Target, a TusA family sulfurtransferase from Bacillota: MSKKIDCLGDFCPIPLLKAEQEYKKIKNGEKFTIITDLSCATSNIRSAFKDEKCIIEDEEEMPGIWKITIKKL

Starting antibody Fv: VH: EVQLQQPGPVLVKPGASVRMSCKASGYTFTDGSINWVKQSHGKSLEWIGIISPGYGLTKYNQKFKGKATLTVDTSSSTAYMELNSLTSEDSAVYYCTRLSLDDETGRPKSYWGQGTSVTVSS VL: DVVLTQTPLSLPVNIGDQASISCKSTKSVVYDDGITYLDWYLQKPGQSPQLLIYLNSNRASGVPDRFSGSGSGTDFTLKISRVEAEDLGVYYCFQNLMSKTFGSGTKLEIK

This is the structural model for those sequences.
Amino acid sequence: MSKKIDCLGDFCPIPLLKAEQEYKKIKNGEKFTIITDLSCATSNIRSAFKDEKCIIEDEEEMPGIWKITIKKL
Amino acid sequence: EVQLQQPGPVLVKPGASVRMSCKASGYTFTDGSINWVKQSHGKSLEWIGIISPGYGLTKYNQKFKGKATLTVDTSSSTAYMELNSLTSEDSAVYYCTRLSLDDETGRPKSYWGQGTSVTVSS
Amino acid sequence: DVVLTQTPLSLPVNIGDQASISCKSTKSVVYDDGITYLDWYLQKPGQSPQLLIYLNSNRASGVPDRFSGSGSGTDFTLKISRVEAEDLGVYYCFQNLMSKTFGSGTKLEIK
Repeated sequence: MSKKIDCLGDFCPIPLLKAEQEYKKIKNGEKFTIITDLSCATSNIRSAFKDEKCIIEDEEEMPGIWKITIKKL
Repeated sequence: EVQLQQPGPVLVKPGASVRMSCKASGYTFTDGSINWVKQSHGKSLEWIGIISPGYGLTKYNQKFKGKATLTVDTSSSTAYMELNSLTSEDSAVYYCTRLSLDDETGRPKSYWGQGTSVTVSS
Repeated sequence: DVVLTQTPLSLPVNIGDQASISCKSTKSVVYDDGITYLDWYLQKPGQSPQLLIYLNSNRASGVPDRFSGSGSGTDFTLKISRVEAEDLGVYYCFQNLMSKTFGSGTKLEIK
């Protein structure tokens, strides 16, 4: 099961900063999901995690509402 | 059901400080941010700042830096705002508010406290 | 600094009328991603504000389809196709791109 981090109404870079803090807490094989209304959060997270051994998936569930899942490998 | 509970009206003297609470229930307090909003009589709404419980992240409207201080107590699921050096310009209703997805519709819904009325007596 | 100016300040209507409220910003609220970070709130008499429209044109949870938002760049409009008594109150536009800024407000009231 994935922990969900609710970032609705958060400014950039707050979703990224929350993602970085959660990533430090999880073990290999674990994942979490960021929920955001900022489309910039997806690109910021992908850029910041580019050298990490992780999988990043993103989905627009409703108009303007993104779910970004990060799995640590 | 998500609720944000704020205290009732307070009367304070010029130059003093006031600390008001926003007690959250019906969700995991660290899962989302709390915003604070000022509504002066006869004036529009003003955003004061946002705090992310459990993350140590706070951002302020530049107008309110040095005036407002946002904190949280995660053990009691309570957000706090302190206003210092009060003047008559600080007399207003102060709301805490959160934005979240409604589980039933998947669409955004805003949740607001009932507001704390602060009156700075002259 | 982004300033949101609403017109009119007061909009008297009869129940069943169509209503239209304008919001103009001093700076574009459209980000490089093409997304418009402008919302609308309604504050009914004696109540806290409530989100009505998010990201220019999307209705929040529980908002009836008689409410619609539109616009681009710096000029935005909220429309109510048939005003009901529960729609009365003060409407605020709100930008969430640079800081957070509320508009000046428009009071919808009975003639």

The site ran from strand residue D6 through the L8–F11 loop to the I14–E22 helix, and also covered L38–C40 and M62–I65. Heavy and light chain residues carry the prefixes H: and L:, target residues have none, and numbering is sequential along each chain. All structures and changes in binding were computed, and none was checked by experiment.

Trial 1 combined H:Y55L and H:R107T. The tyrosine had lain against K18, Q21 and E22, hydrogen bonding to the last two, and the arginine against M62. The predicted effect was strongly negative. No reliable pose emerged, but leucine lacks the ring and hydroxyl that probably suited this polar helix face.

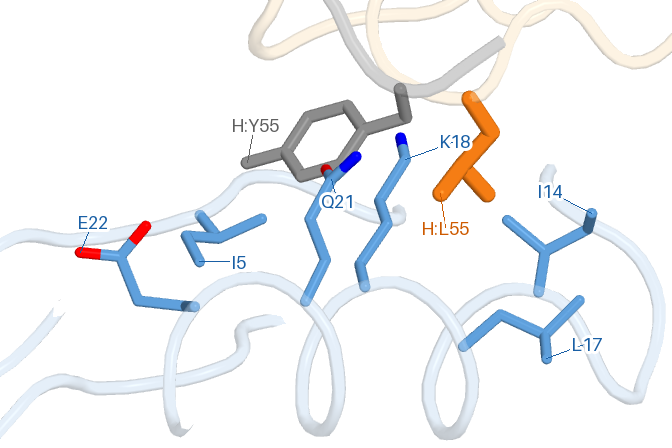
H:Y55L near K18, Q21 and E22, with the old side chain gray, the new one orange and target residues blue. Only one of the repeated predictions is pictured each time, with dashes for its possible hydrogen bonds; the text counts only contacts that most of the models share.

Trial 2 paired H:D31E, at a backbone hydrogen bond to D6, with H:R107W, beside M62. The variant was predicted to bind more tightly and became the incumbent. H:E31 kept the backbone bond, H:W107 covered M62 and P63, and L:Y54 also reached P63. A broad ring plausibly suited this nonpolar patch, though neither mutation was tested alone.

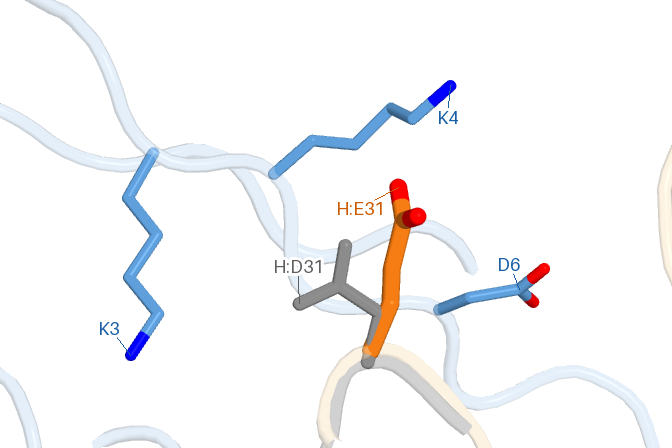
H:D31E near K3, K4 and D6.

Trial 3 introduced H:L57I, L:I35K and L:T36S. H:L57 had rested on I14 and L17, L:I35 had grazed S39, and L:T36 had no lasting contact. A predicted gain carried all three forward. H:I57 kept the same partners, H:I50 gained I14, and L:K35 formed a salt bridge with E60, a possible source of the improvement.

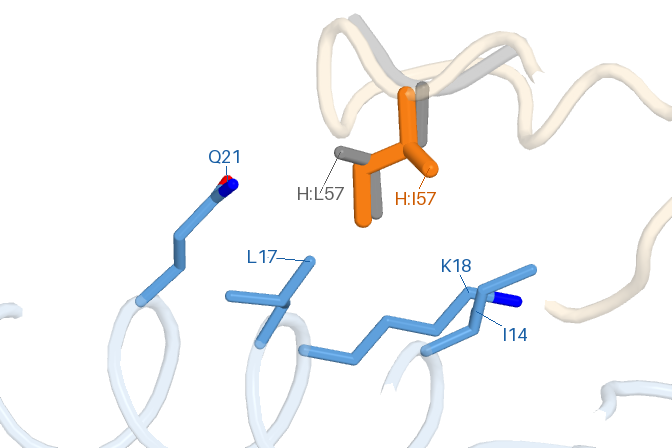
H:L57I near I14 and L17.

Trial 4 tested H:L101I, L:Y37R and L:N58L. H:L101 had touched L8 and I65, L:Y37 had lain on L38 and hydrogen bonded to S39, and L:N58 had skimmed P63. The set was predicted to be harmless but no better, so the incumbent stayed. H:I101 kept its partners, L:L58 met P63, and L:R37 traded S39 for a salt bridge and hydrogen bond with D37. Losing the L:K35–E60 bridge may have offset these gains.

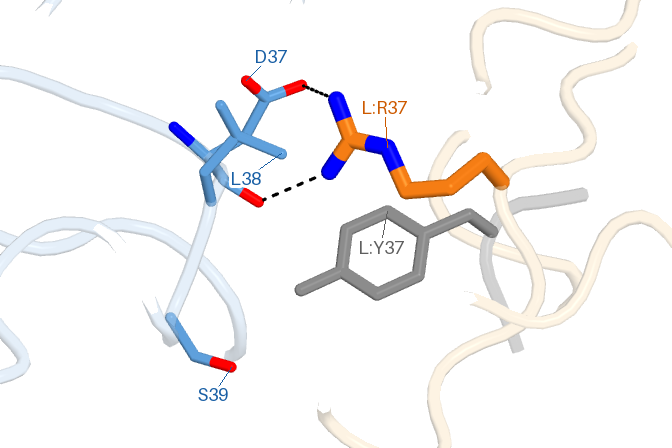
L:Y37R near D37, L38 and S39.

In trial 5, H:S100F replaced a hydrogen bond partner of D6, and L:K35W the lysine paired with E60. This was a much poorer predicted binder. H:F100 only brushed D6 and L8, while L:W35 lay on P63 and G64. The rings apparently could not repay the lost polar bonds to the two acids.

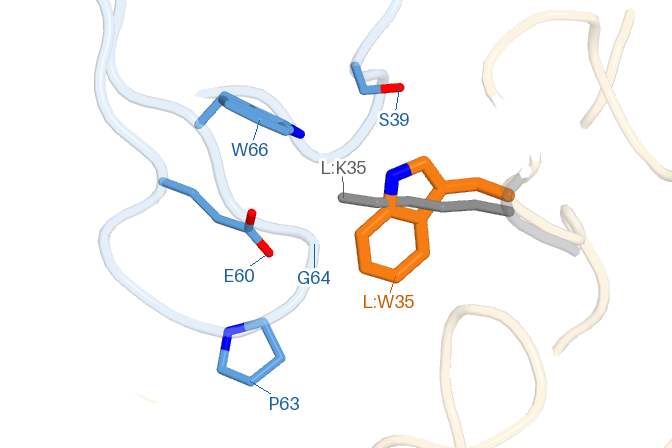
L:K35W near E60, P63 and G64.

Trial 6 brought H:E31D, H:S33W and H:G54S. H:E31 had bonded to the D6 backbone, H:S33 to D10 and K18, and H:G54 had scarcely met Q21. The predicted loss was large. Without a dependable pose the cause was uncertain, although tryptophan may have crowded the serine's polar niche.

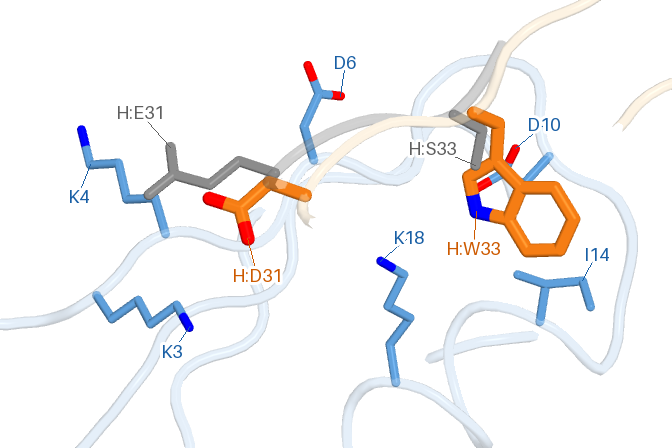
H:S33W and H:E31D near D6, D10 and K18.

Trial 7 made L:Y54G and L:L55F. The tyrosine had hydrogen bonded to the P63 backbone and covered P63 and I65, while the leucine touched G64. The variant was predicted to bind far more weakly. L:F55 still met G64, but L:G54 held nothing, so stripping the tyrosine from this loop was the likelier cause.

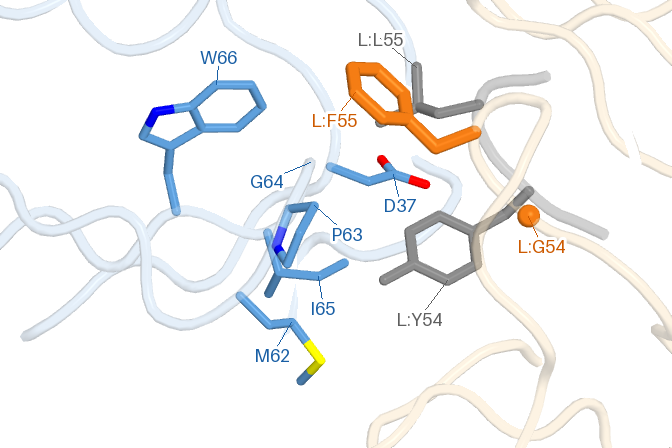
L:L55F and L:Y54G near P63, G64 and I65.

Trial 8 changed a hydrogen bond partner of K18 (H:S52Q), a residue lying on L8 and G9 (H:L99I) and one on C40 (L:Y31W). Together they were predicted to be very harmful. H:Q52 bonded to D10 and pressed on I14 and K18, H:I99 lost G9, and L:W31 hardly reached C40. The H:S33–K18 and H:S100–D6 bonds also vanished, suggesting a disturbed polar network.

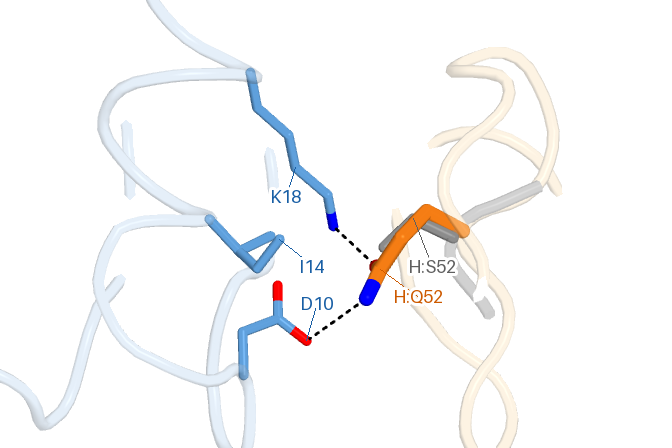
H:S52Q near D10, I14 and K18.

Trial 9 comprised H:L101Y, H:P108V and L:N96P. H:L101 had touched L8 and I65, H:P108 had touched I65, and L:N96 lay loosely near G9, F11, D37 and L38. The predicted effect was negative. H:Y101 added I35, M62 and a backbone hydrogen bond with D6, H:V108 added L8, and L:P96 only grazed F11. However, H:W107 left M62 and P63, and H:D103 approached like-charged E61 while pairing with K4 and K67. Rearranging CDR-H3 perhaps cost more than it returned.

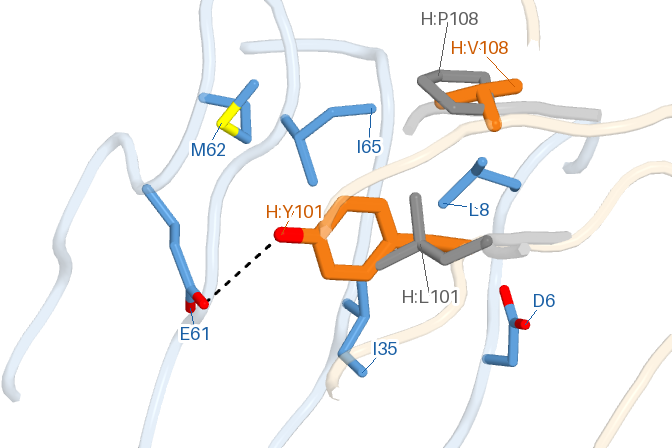
H:L101Y and H:P108V near L8, I35, M62 and I65.

Trial 10 joined L:V29L, at a position without lasting target contact, to L:L55I, beside G64. The result was a better predicted binder and the new incumbent. L:L29 remained off the target and L:I55 still lay on G64, so the contacts did not explain the gain.

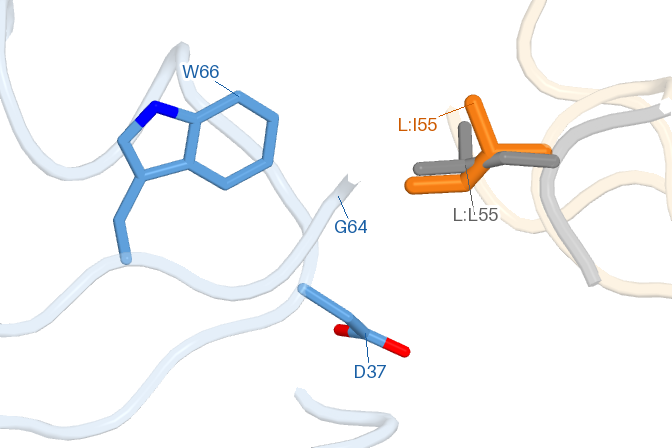
L:L55I near D37, G64 and W66.

Trial 11 applied H:E31Y, H:L99Q and L:Y54F. H:E31 had held the D6 backbone, H:L99 had covered L8 and G9, and L:Y54 had bonded to the P63 backbone while touching G64 and I65. A large predicted loss followed. H:Y31 kept its bond and added K3, but H:Q99 retained only L8 and L:F54 only I65. The missing hydroxyl and a polar amide against L8 were both plausible costs.

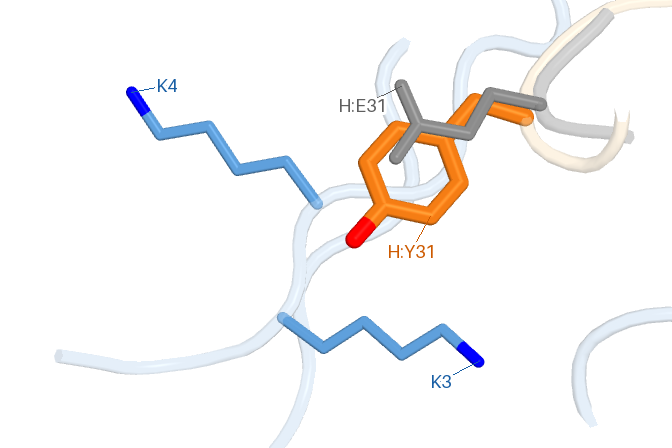
H:E31Y near K3 and K4.

Trial 12 grouped H:Y55F, H:L99Y and L:K100R. The old residues had held K18, Q21 and E22; L8 and G9; and F11 and the G9 backbone, respectively. The variant was predicted to bind much more weakly. H:F55 shifted to I14, L17 and K18 without hydrogen bonds, H:Y99 lost G9, and L:R100 lost F11. The H:E31–D6, H:S33–K18 and H:W47–F11 contacts also broke, suggesting a wider slip in the pose.

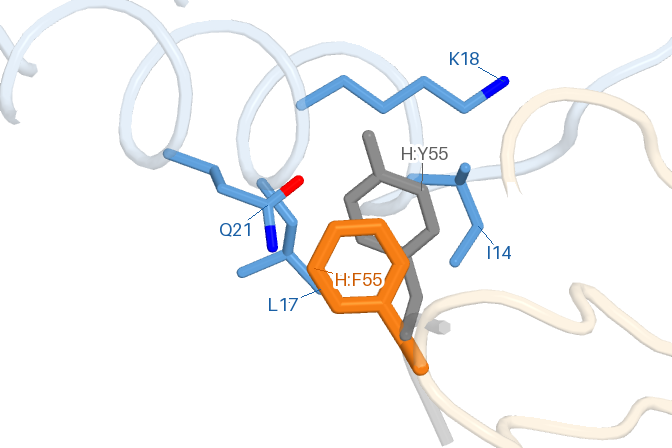
H:Y55F near I14, L17, K18 and Q21, with the old binder superposed on the new pose.

Trial 13 carried H:G54D, H:S100R and L:Y37L. H:G54 had grazed Q21, H:S100 had bonded to D6, and L:Y37 had bonded to S39 while covering L38 and W66. These were predicted to be harmful. H:D54 found no partner, L:L37 kept only L38, and H:R100 made no salt bridge with D6, perhaps being too long. The lost hydrogen bonds probably mattered.

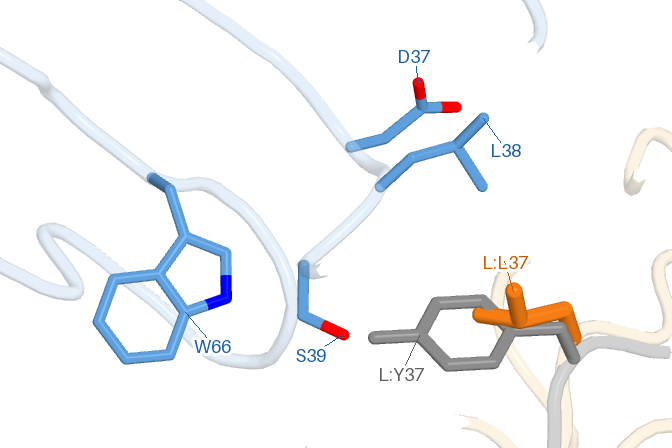
L:Y37L near L38, S39 and W66.

Trial 14 made L:Y31R and L:Y54M. L:Y31 had touched C40 and bonded to S43, and L:Y54 had held P63, G64 and I65. This gave a poorer predicted binder. L:R31 only skimmed S39 and C40, and L:M54 lay on D37 and I65. L:N58 took over the P63 backbone bond, but H:S100 lost D6. Flexible side chains seemed weak substitutes for these rings.

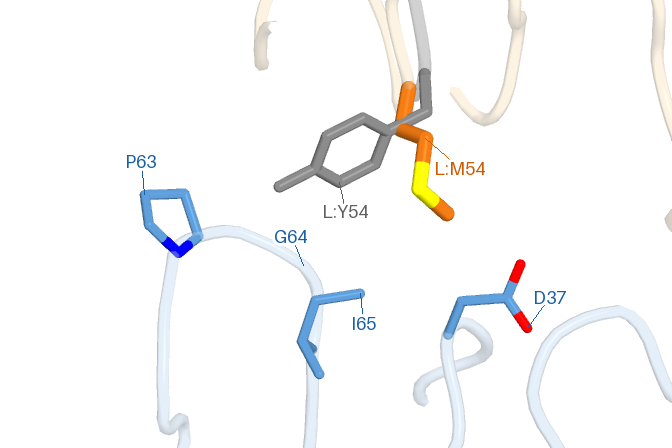
L:Y54M near D37, P63, G64 and I65.

Trial 15 combined H:G32K, H:Y55W and H:S100Y. H:G32 had lightly touched D6, H:Y55 had gripped K18, Q21 and E22, and H:S100 had bonded to D6. The predicted effect was sharply negative. No trustworthy pose was obtained, though crowding around D6 was conceivable.

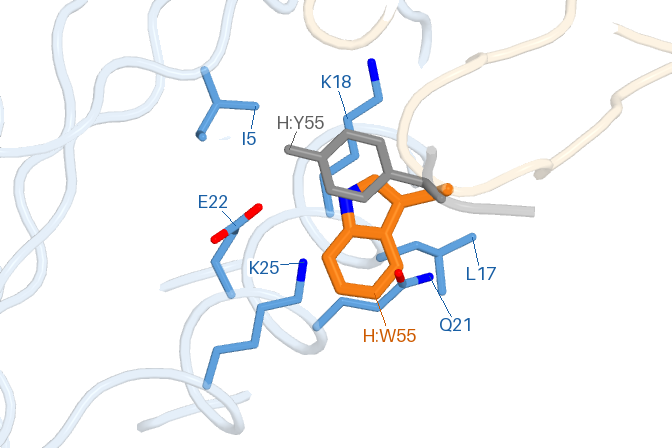
H:Y55W near K18, Q21 and E22, with the variant superposed on the earlier design's pose.

Trial 16 tested H:S100D, L:Y37S and L:N96Y. H:S100 had bonded to D6, L:Y37 had held L38, S39 and W66, and L:N96 had loosely bordered G9–F11, D37 and L38. A predicted loss left the incumbent in place. L:Y96 settled on L38, but L:S37 hardly reached it. H:D100 sat near D6, likely repelling it, and the H:E31–D6 backbone bond disappeared.

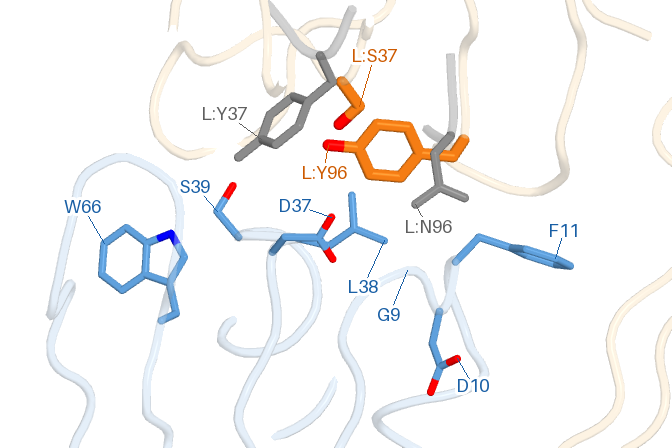
L:N96Y and L:Y37S near D37, L38 and S39.

The best design came from trial 10 and was a far better predicted binder than the start, with a confidently modelled interface. It carried H:D31E, H:L57I, H:R107W, L:V29L, L:I35K, L:T36S and L:L55I.

Final sequence: VH: EVQLQQPGPVLVKPGASVRMSCKASGYTFTEGSINWVKQSHGKSLEWIGIISPGYGITKYNQKFKGKATLTVDTSSSTAYMELNSLTSEDSAVYYCTRLSLDDETGWPKSYWGQGTSVTVSS VL: DVVLTQTPLSLPVNIGDQASISCKSTKSLVYDDGKSYLDWYLQKPGQSPQLLIYINSNRASGVPDRFSGSGSGTDFTLKISRVEAEDLGVYYCFQNLMSKTFGSGTKLEIK

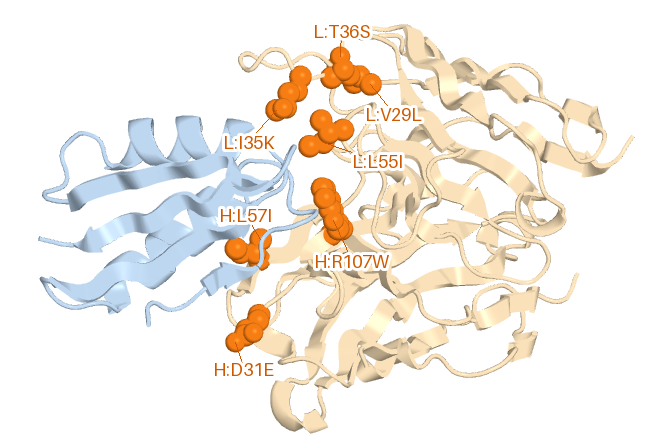
The final complex, with the target pale blue, the binder pale orange and side chains differing from the start as orange spheres.

Because mutations always came in groups, preferences at single positions remained inferences. The predictions favored small hydroxyl side chains at H:S33, H:S52 and H:S100 to meet D10, K18 and D6, with H:R98 opposite D6 and lysines at L:K35 for E60 and L:K100 for G9 and F11. They favored nonpolar cover from H:L99 on L8 and G9, H:I57 on I14 and L17, H:W47 on F11, H:W107 on M62 and P63, and L:I55 on G64. Tyrosines supplied both packing and hydrogen bonds: H:Y55 at Q21 and E22, L:Y31 at C40 and S43, L:Y54 along P63–I65, and L:Y37 at L38 and S39, where arginine was tolerated in one combination. The predictions argued against enlarging the three serines, placing an acid at H:S100, replacing H:L99, or trading the tyrosines' hydrogen bonds for nonpolar contact alone.